User: The target is an integrase zinc-binding domain-containing protein from Rhizoctonia solani.

Target sequence: MLPAEVFANTSEEELEIVTEVRSKLREDPSLEPIIQFLTEDADNAPPSIRKAYRDYDWEEDLLWYRGKLVVPDSEPLKEQLLREFHNSPLAGHPGQQRTLELLSRNYWWPGMKSTAKEWVECCPVCQAN

Starting minibinder: SSSSRSSRERRLERYRRNLEMYGKAFEFKARQLENAINSGDEEEAEEAMELMEELFEAMKRLIEKMKELQESS

Predicted complex (target, then binder):
């Protein structure tokens, strides 16, 4: 569970998202090798594998990349986060740079910058304004 | 002998598991490289490329070890 001060705008929906991330991490085949490496004795892994995964950590049954929570390959999870940080009344439909900034404070997934850009570019509210 | 054959089979099995691990790490870093290029993060792209090269060379060395083990009686 992440500390409250790390998530300054933590909502009940974000807490549910973290819970769902925890349950879905082991269902993502692309993450199985790194989760296995981090949760099992790494002394048996070849040195080049240890080097390849050095920026990843496993804490509280969550995967972290350079201090940010790794979100598994799940479109519903990514959309929930984008809605929280872009579409929600508190967020107020910020531009793509601000949306990315808010997401990247606590979350990471491959291609997050492109995902945020596409989300904002396709947002009907932002297009109308 | 059967003892030597069983030891070779266990070693080959370990090498195959390591080869799968290398392949998955390579694919994971390849995705990181693609995303770094798309986002214009040159430092991240260079790091991913360097790690992919190291993984590839390690895979080649492992394949040679597997060939040598299969050729020995």

Model: Every structure and binding outcome here is a prediction drawn from a modelled interface, not a measurement.

User: Does mutating the binder's arginine 31 to tyrosine make it a better binder?

Model: No, it is predicted to be about the same. Arg31, on the binder's first helix, only grazes the target's Ser30. Tyrosine rests against the target's Pro110 instead, and the binder's Ser39 gains a hydrogen bond to the target's Ser114 backbone, without evident benefit. The starting design stays.

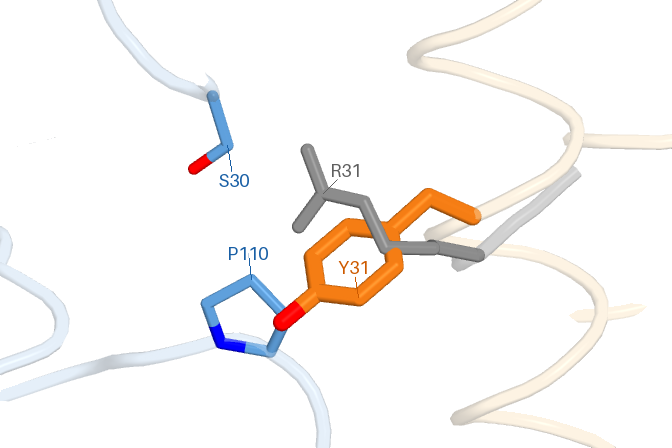
Arginine 31 to tyrosine near the target's Ser30 and Pro110, with the old side chain gray, the new one orange and target residues blue. Each close-up shows one of several predicted models, with close polar atoms joined by dashes; some don't hold up in repeat predictions, and the text doesn't count them.

User: Is alanine 25 to aspartate a downgrade from the best design so far?

Model: Yes, a large predicted downgrade, with no reliable bound structure. Ala25, on the first helix, sits against the target's Tyr53. A larger, charged side chain probably fits poorly against that ring and is costly to shield from water.

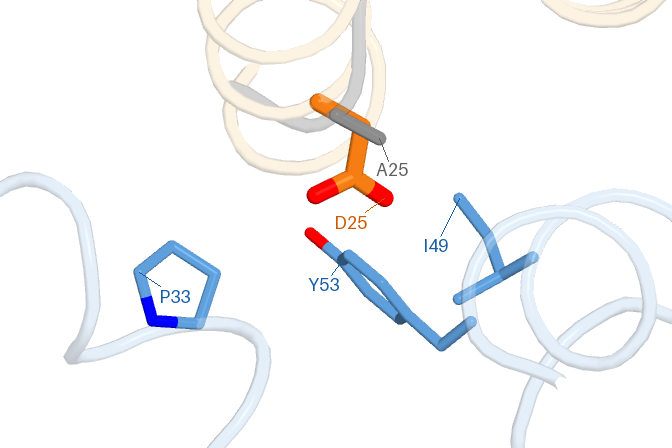
Alanine 25 to aspartate, overlaid on the earlier pose, with the target's Pro33, Ile49 and Tyr53.

User: Is combining glutamine 32 to asparagine, serine 39 to proline and leucine 55 to phenylalanine bad news for binding?

Model: Yes, predicted binding is weaker. On the second helix, Phe55 extends leucine's contact with the target's Ala52 to Ser48 and Ile49. However, Asn32 stays as marginal as glutamine, Pro39 loses serine's contact with the target's Lys113, and the binder's Glu47 loses its salt bridge to the target's Arg66. No single mutation can be blamed.

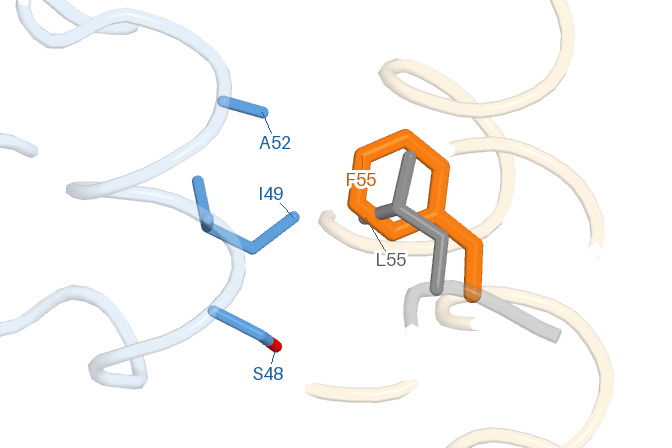
Leucine 55 to phenylalanine beside the target's Ser48, Ile49 and Ala52.

User: What would you expect leucine 55 to alanine to do to binding strength?

Model: Probably weaken it greatly, as the model no longer settles on a pose. Leu55 meets the target's Ala52, and a lone methyl group likely leaves too little nonpolar surface there.

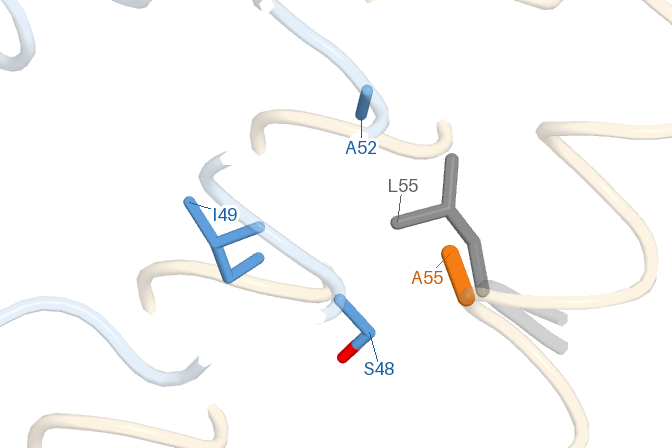
Leucine 55 to alanine beside the target's Ser48, Ile49 and Ala52.

User: Do asparagine 18 to alanine, glutamine 32 to methionine and glutamate 44 to lysine together reduce affinity?

Model: Yes, predicted affinity falls sharply, and the binder's placement becomes uncertain. Asn18 had touched the target's Pro46, while Gln32 and Glu44 only skimmed the area around its Tyr65. Lysine may be repelled by the target's nearby Arg66, but this mutant cannot isolate that.

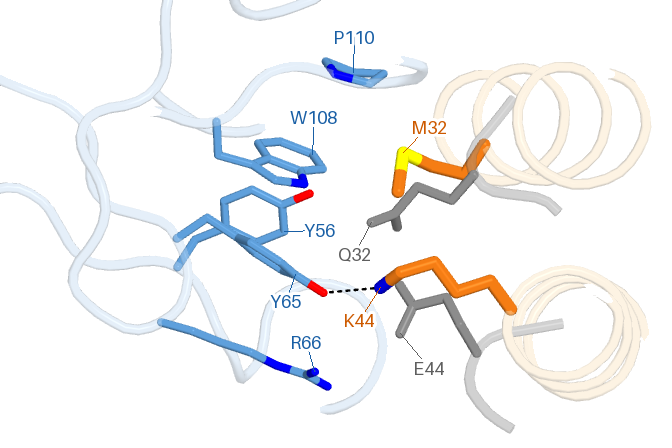
Glutamine 32 to methionine and glutamate 44 to lysine near the target's Tyr65, Arg66 and Trp108.

User: Does methionine 21 to glycine improve the binder?

Model: No, the prediction is hardly different. The first helix's Met21 leans on the target's Ile49. Glycine nearly abandons that contact, and the binder's Tyr22 loses its hydrogen bond to the target's Ser48, so both seem dispensable. Met21 stays.

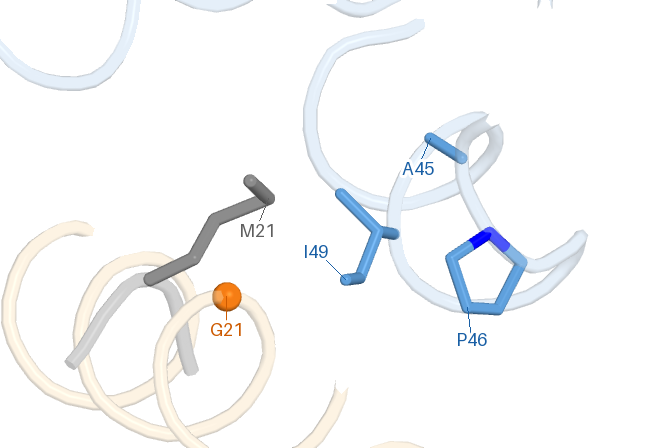
Methionine 21 to glycine near the target's Ala45, Pro46 and Ile49.

User: Should alanine 25 to valine count as a downgrade?

Model: Yes, a severe one in the prediction, with no trustworthy complex. Valine is nonpolar yet fails as aspartate does, suggesting that the space beside the target's Tyr53 fits little more than alanine. Its branching also suits helices less well.

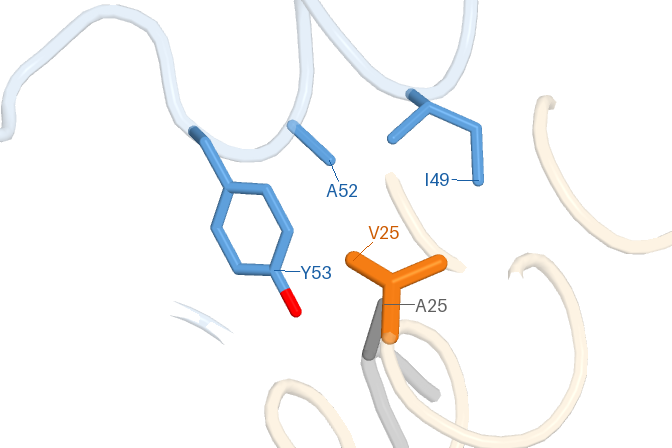
Alanine 25 to valine beside the target's Ile49, Ala52 and Tyr53.

User: Is methionine 21 to phenylalanine bad news?

Model: Yes, modelled binding is far worse, and no clear pose emerges. Since glycine is tolerated, lost contact with the target's Ile49 is an unlikely cause. A rigid ring probably cannot fit where flexible methionine does.

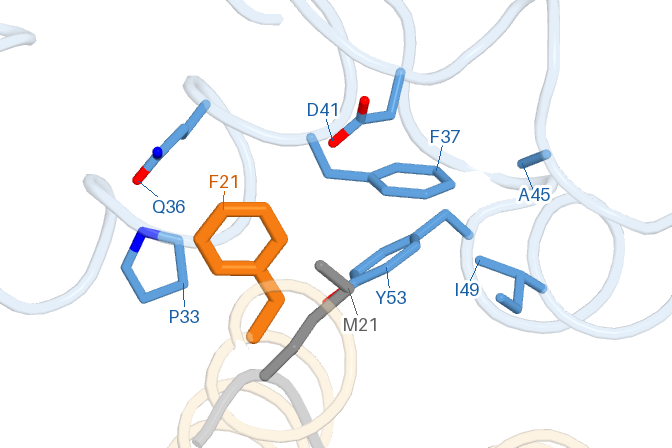
Methionine 21 to phenylalanine among the target's Phe37, Ala45, Ile49 and Tyr53.

User: What do you expect from asparagine 18 to glycine, alanine 25 to proline and leucine 51 to methionine?

Model: Probably much weaker binding, with the docking unresolved. The original residues touch the target's Pro46, Tyr53, and Lys51 and Ala52, respectively. Glycine and proline could both destabilize the first helix, and position 25 already looks sensitive, though the effects cannot be separated.

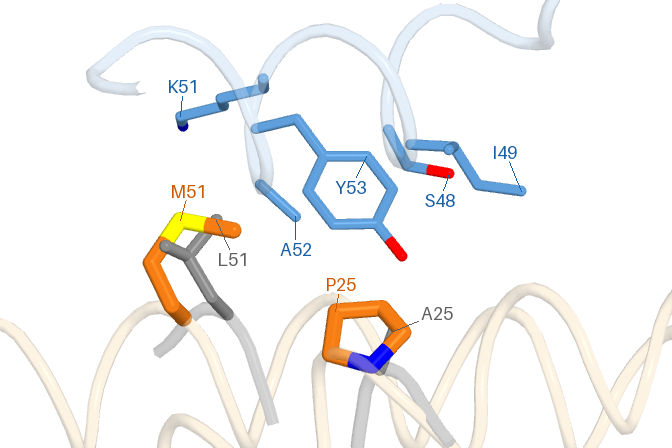
Leucine 51 to methionine and alanine 25 to proline near the target's Lys51, Ala52 and Tyr53.

User: Does glutamine 32 to leucine reduce affinity?

Model: No, predicted affinity increases. Gln32, on the first helix, merely brushes the target's Tyr56, Tyr65 and Trp108. Leucine nestles against the target's Trp108 and Pro110, whose nonpolar rings likely suit it better than a polar amide. This mutant becomes the best design so far.

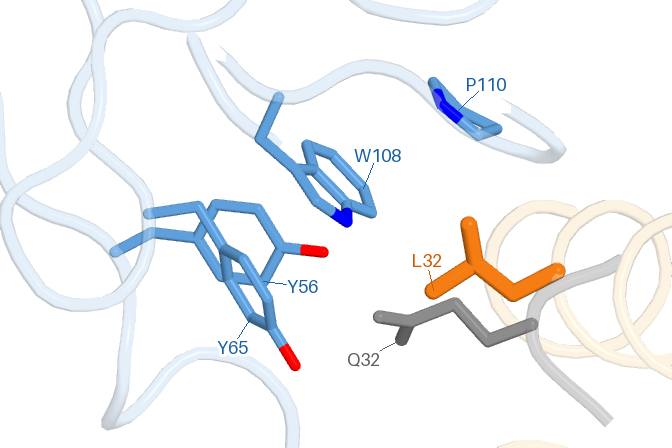
Glutamine 32 to leucine among the target's Tyr56, Tyr65, Trp108 and Pro110.

User: With Leu32 in place, does asparagine 35 to glutamate make a better binder?

Model: No, it is predicted to be much the same. Asn35 touches the target's loop at Pro110 and Gly111. Glutamate keeps only Gly111, while the binder's Arg31 takes up Pro110, perhaps offsetting that and the hydrogen bonds lost elsewhere. Asn35 stays.

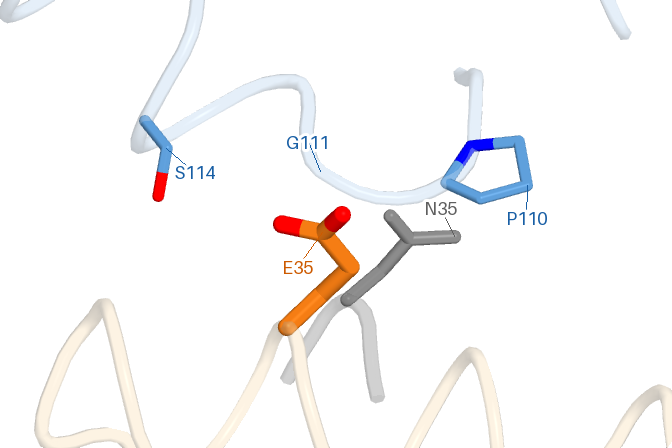
Asparagine 35 to glutamate near the target's Pro110, Gly111 and Ser114.

User: Is the mutant with leucine 32 to methionine, glutamate 44 to tyrosine and glutamate 54 to arginine a downgrade?

Model: Yes, a major predicted downgrade, lacking a dependable pose. Besides replacing Leu32, it removes acids from the second helix. In the best design so far, Glu44 hydrogen-bonds to the target's Tyr65 and pairs with its Arg66, while Glu54 pairs with its Lys51. Arginine could turn that last attraction into repulsion, though the blame may be shared.

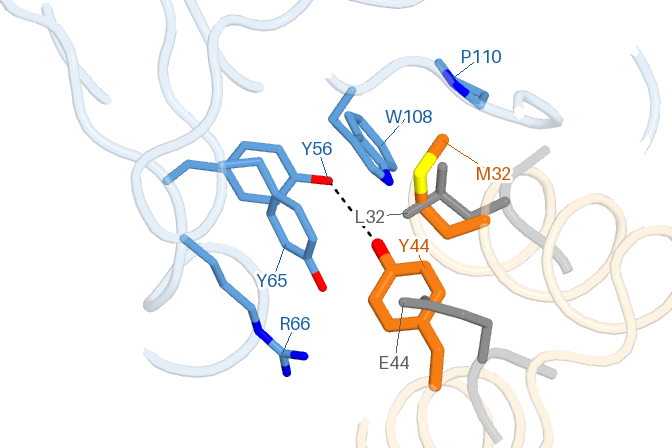
Glutamate 44 to tyrosine and leucine 32 to methionine near the target's Tyr65, Arg66, Trp108 and Pro110.

User: Are arginine 31 to glutamate, glutamate 47 to lysine and glutamate 54 to alanine bad news together?

Model: Yes, very bad in the model, which cannot place the binder securely. Arg31 had little contact to lose. Lys47 might relieve repulsion from the target's Asp55, but the salt bridges from Glu47 and Glu54 to the target's Arg66 and Lys51 are forfeited, plausibly the greater cost.

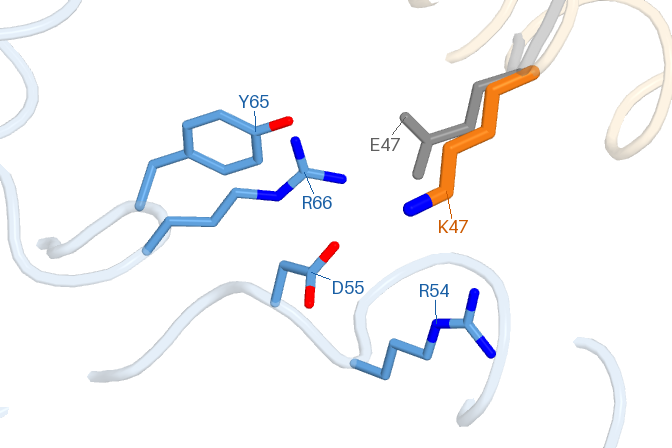
Glutamate 47 to lysine, overlaid on the earlier pose, with the target's Arg54, Asp55, Tyr65 and Arg66.

User: What should tyrosine 22 to glutamine, leucine 32 to valine and glutamate 44 to glutamine do to binding?

Model: Probably weaken it drastically, as no convincing complex forms. Tyr22 had covered the target's Pro46 and Ile49 and hydrogen-bonded to its Ser48. Valine may fall short of the target's Trp108, and neutral glutamine cannot form a salt bridge with its Arg66. Which change matters most is unresolved.

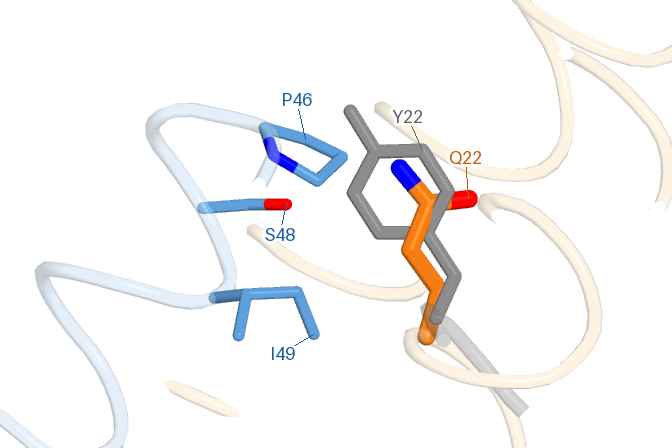
Tyrosine 22 to glutamine near the target's Pro46, Ser48 and Ile49.

User: Does lysine 24 to tyrosine reduce affinity?

Model: Yes, predicted affinity decreases. Both side chains reach from the first helix to the target's Pro33, but tyrosine lacks lysine's hydrogen bond to its Gln36. The binder's Met21 also loses contact with the target's Asp41, and Glu44 its bond to the target's Tyr65, so the bulky ring may shift the fit.

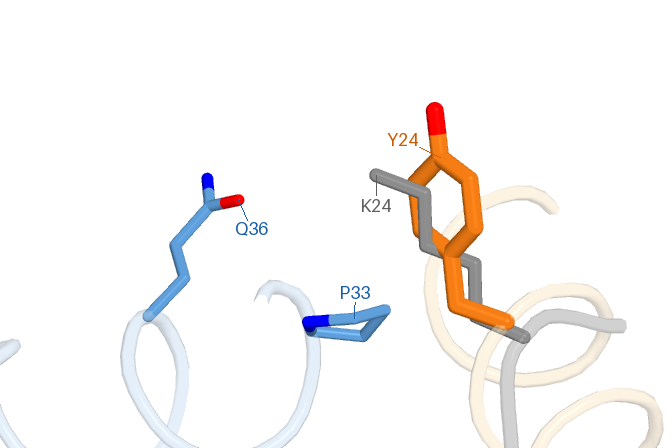
Lysine 24 to tyrosine beside the target's Pro33 and Gln36.

User: Does serine 39 to aspartate make a better binder?

Model: Yes, it is predicted to. Ser39, at the end of the first helix, hydrogen-bonds to the target's Ser114 backbone. Aspartate keeps that bond, adds bonds to the target's Lys113 backbone and Ser114 side chain, and touches its Gly111. A target helix begins here, and its exposed backbone NH groups likely welcome a negative charge. Although the binder's Lys24 loses its bond to the target's Gln36, Asp39 joins Leu32 in the best design so far.

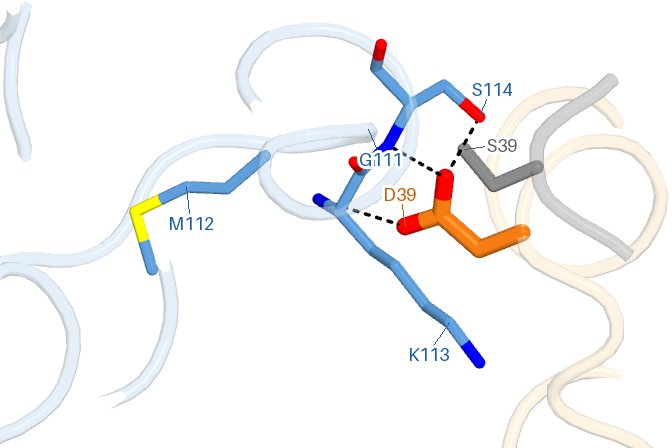
Serine 39 to aspartate beside the target's Gly111, Met112, Lys113 and Ser114.

User: Is adding lysine 24 to glutamine, asparagine 38 to arginine and leucine 51 to methionine a downgrade?

Model: No, a predicted upgrade, and all three are carried forward. Gln24 keeps contact with the target's Pro33. Arg38 retains a backbone hydrogen bond to the target's Ser114 and also lies against it. Met51 adds the target's Ser48 to leucine's contacts with Lys51 and Ala52. The longer reach may help, despite lost contacts with the target's Tyr53, but the credit belongs to the group.

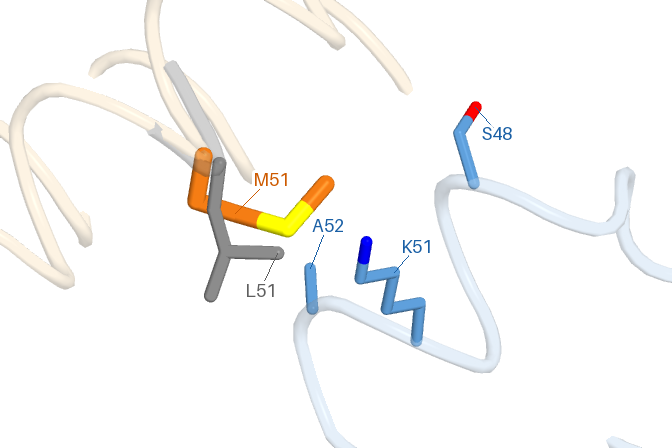
Leucine 51 to methionine beside the target's Ser48, Lys51 and Ala52.

User: Is tyrosine 22 to aspartate bad news?

Model: No, it is predicted to be roughly neutral. Aspartate trades the ring's contacts with the target's Pro46 and Ile49 for a hydrogen bond to its Ser48. The binder's Ala25 regains the target's Tyr53, while Met51 loses Ser48. The ring seems optional here, though Tyr22 stays.

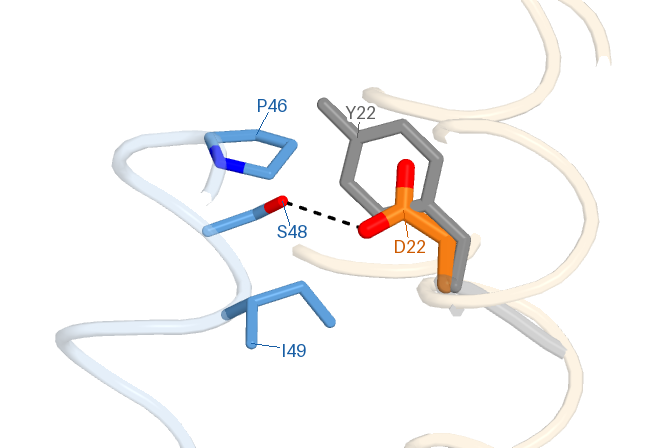
Tyrosine 22 to aspartate near the target's Pro46, Ser48 and Ile49.

User: What would you expect from glutamine 24 to valine, glutamate 47 to phenylalanine and glutamate 54 to glycine?

Model: Probably much weaker binding. Val24 still meets the target's Pro33, but Phe47 swaps the salt bridge with the target's Arg66 for contact with its Arg54, and Gly54 lets go of its Lys51. The binder's Asp39 also loses its bond to the target's Lys113 backbone. The lost charge pairs are a likely cause, though not an isolated one.

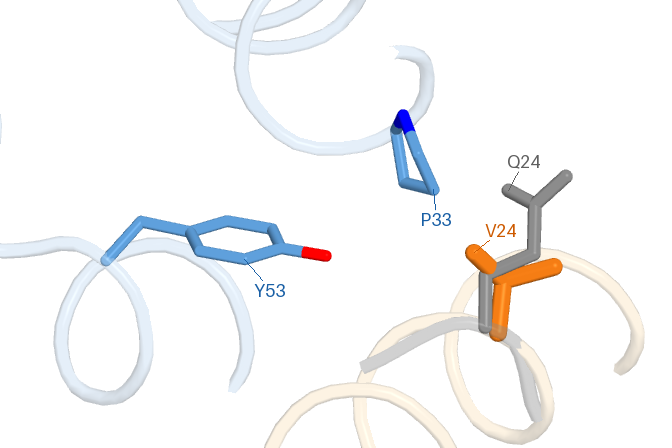
Glutamine 24 to valine near the target's Pro33 and Tyr53.

User: Which design is best overall?

Model: The one carrying Gln24, Leu32, Arg38, Asp39 and Met51. It is predicted to bind far better than the start, with a confidently modelled interface.

Final sequence: SSSSRSSRERRLERYRRNLEMYGQAFEFKARLLENAIRDGDEEEAEEAMEMMEELFEAMKRLIEKMKELQESS

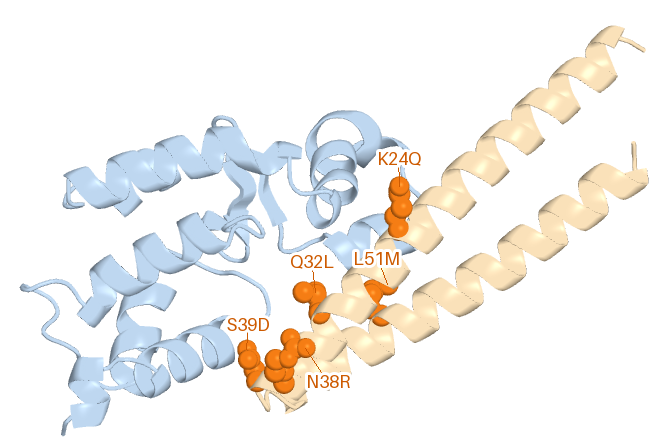
The final complex, with the target pale blue, the binder pale orange and side chains that differ from the start as orange spheres.

User: What does this target want from a binder?

Model: On the binder's first helix, the predictions favor leucine at 32 against the target's Trp108 and Pro110, aspartate at 39 bonding to its Lys113 and Ser114, and a small alanine at 25. Gln24 and Arg38 are favored as a set with Met51, while positions 22, 31 and 35 tolerate the single changes tried.

On the second helix, they favor leucine at 55 and glutamates at 44, 47 and 54, facing the target's Arg66 and Lys51. Every mutant replacing one of these acids fares far worse, though always alongside other mutations.

The predictions argue against enlarging position 25, shrinking 55 to alanine, putting phenylalanine at 21 or tyrosine at 24, and removing or reversing the negative charges that meet the target's basic residues.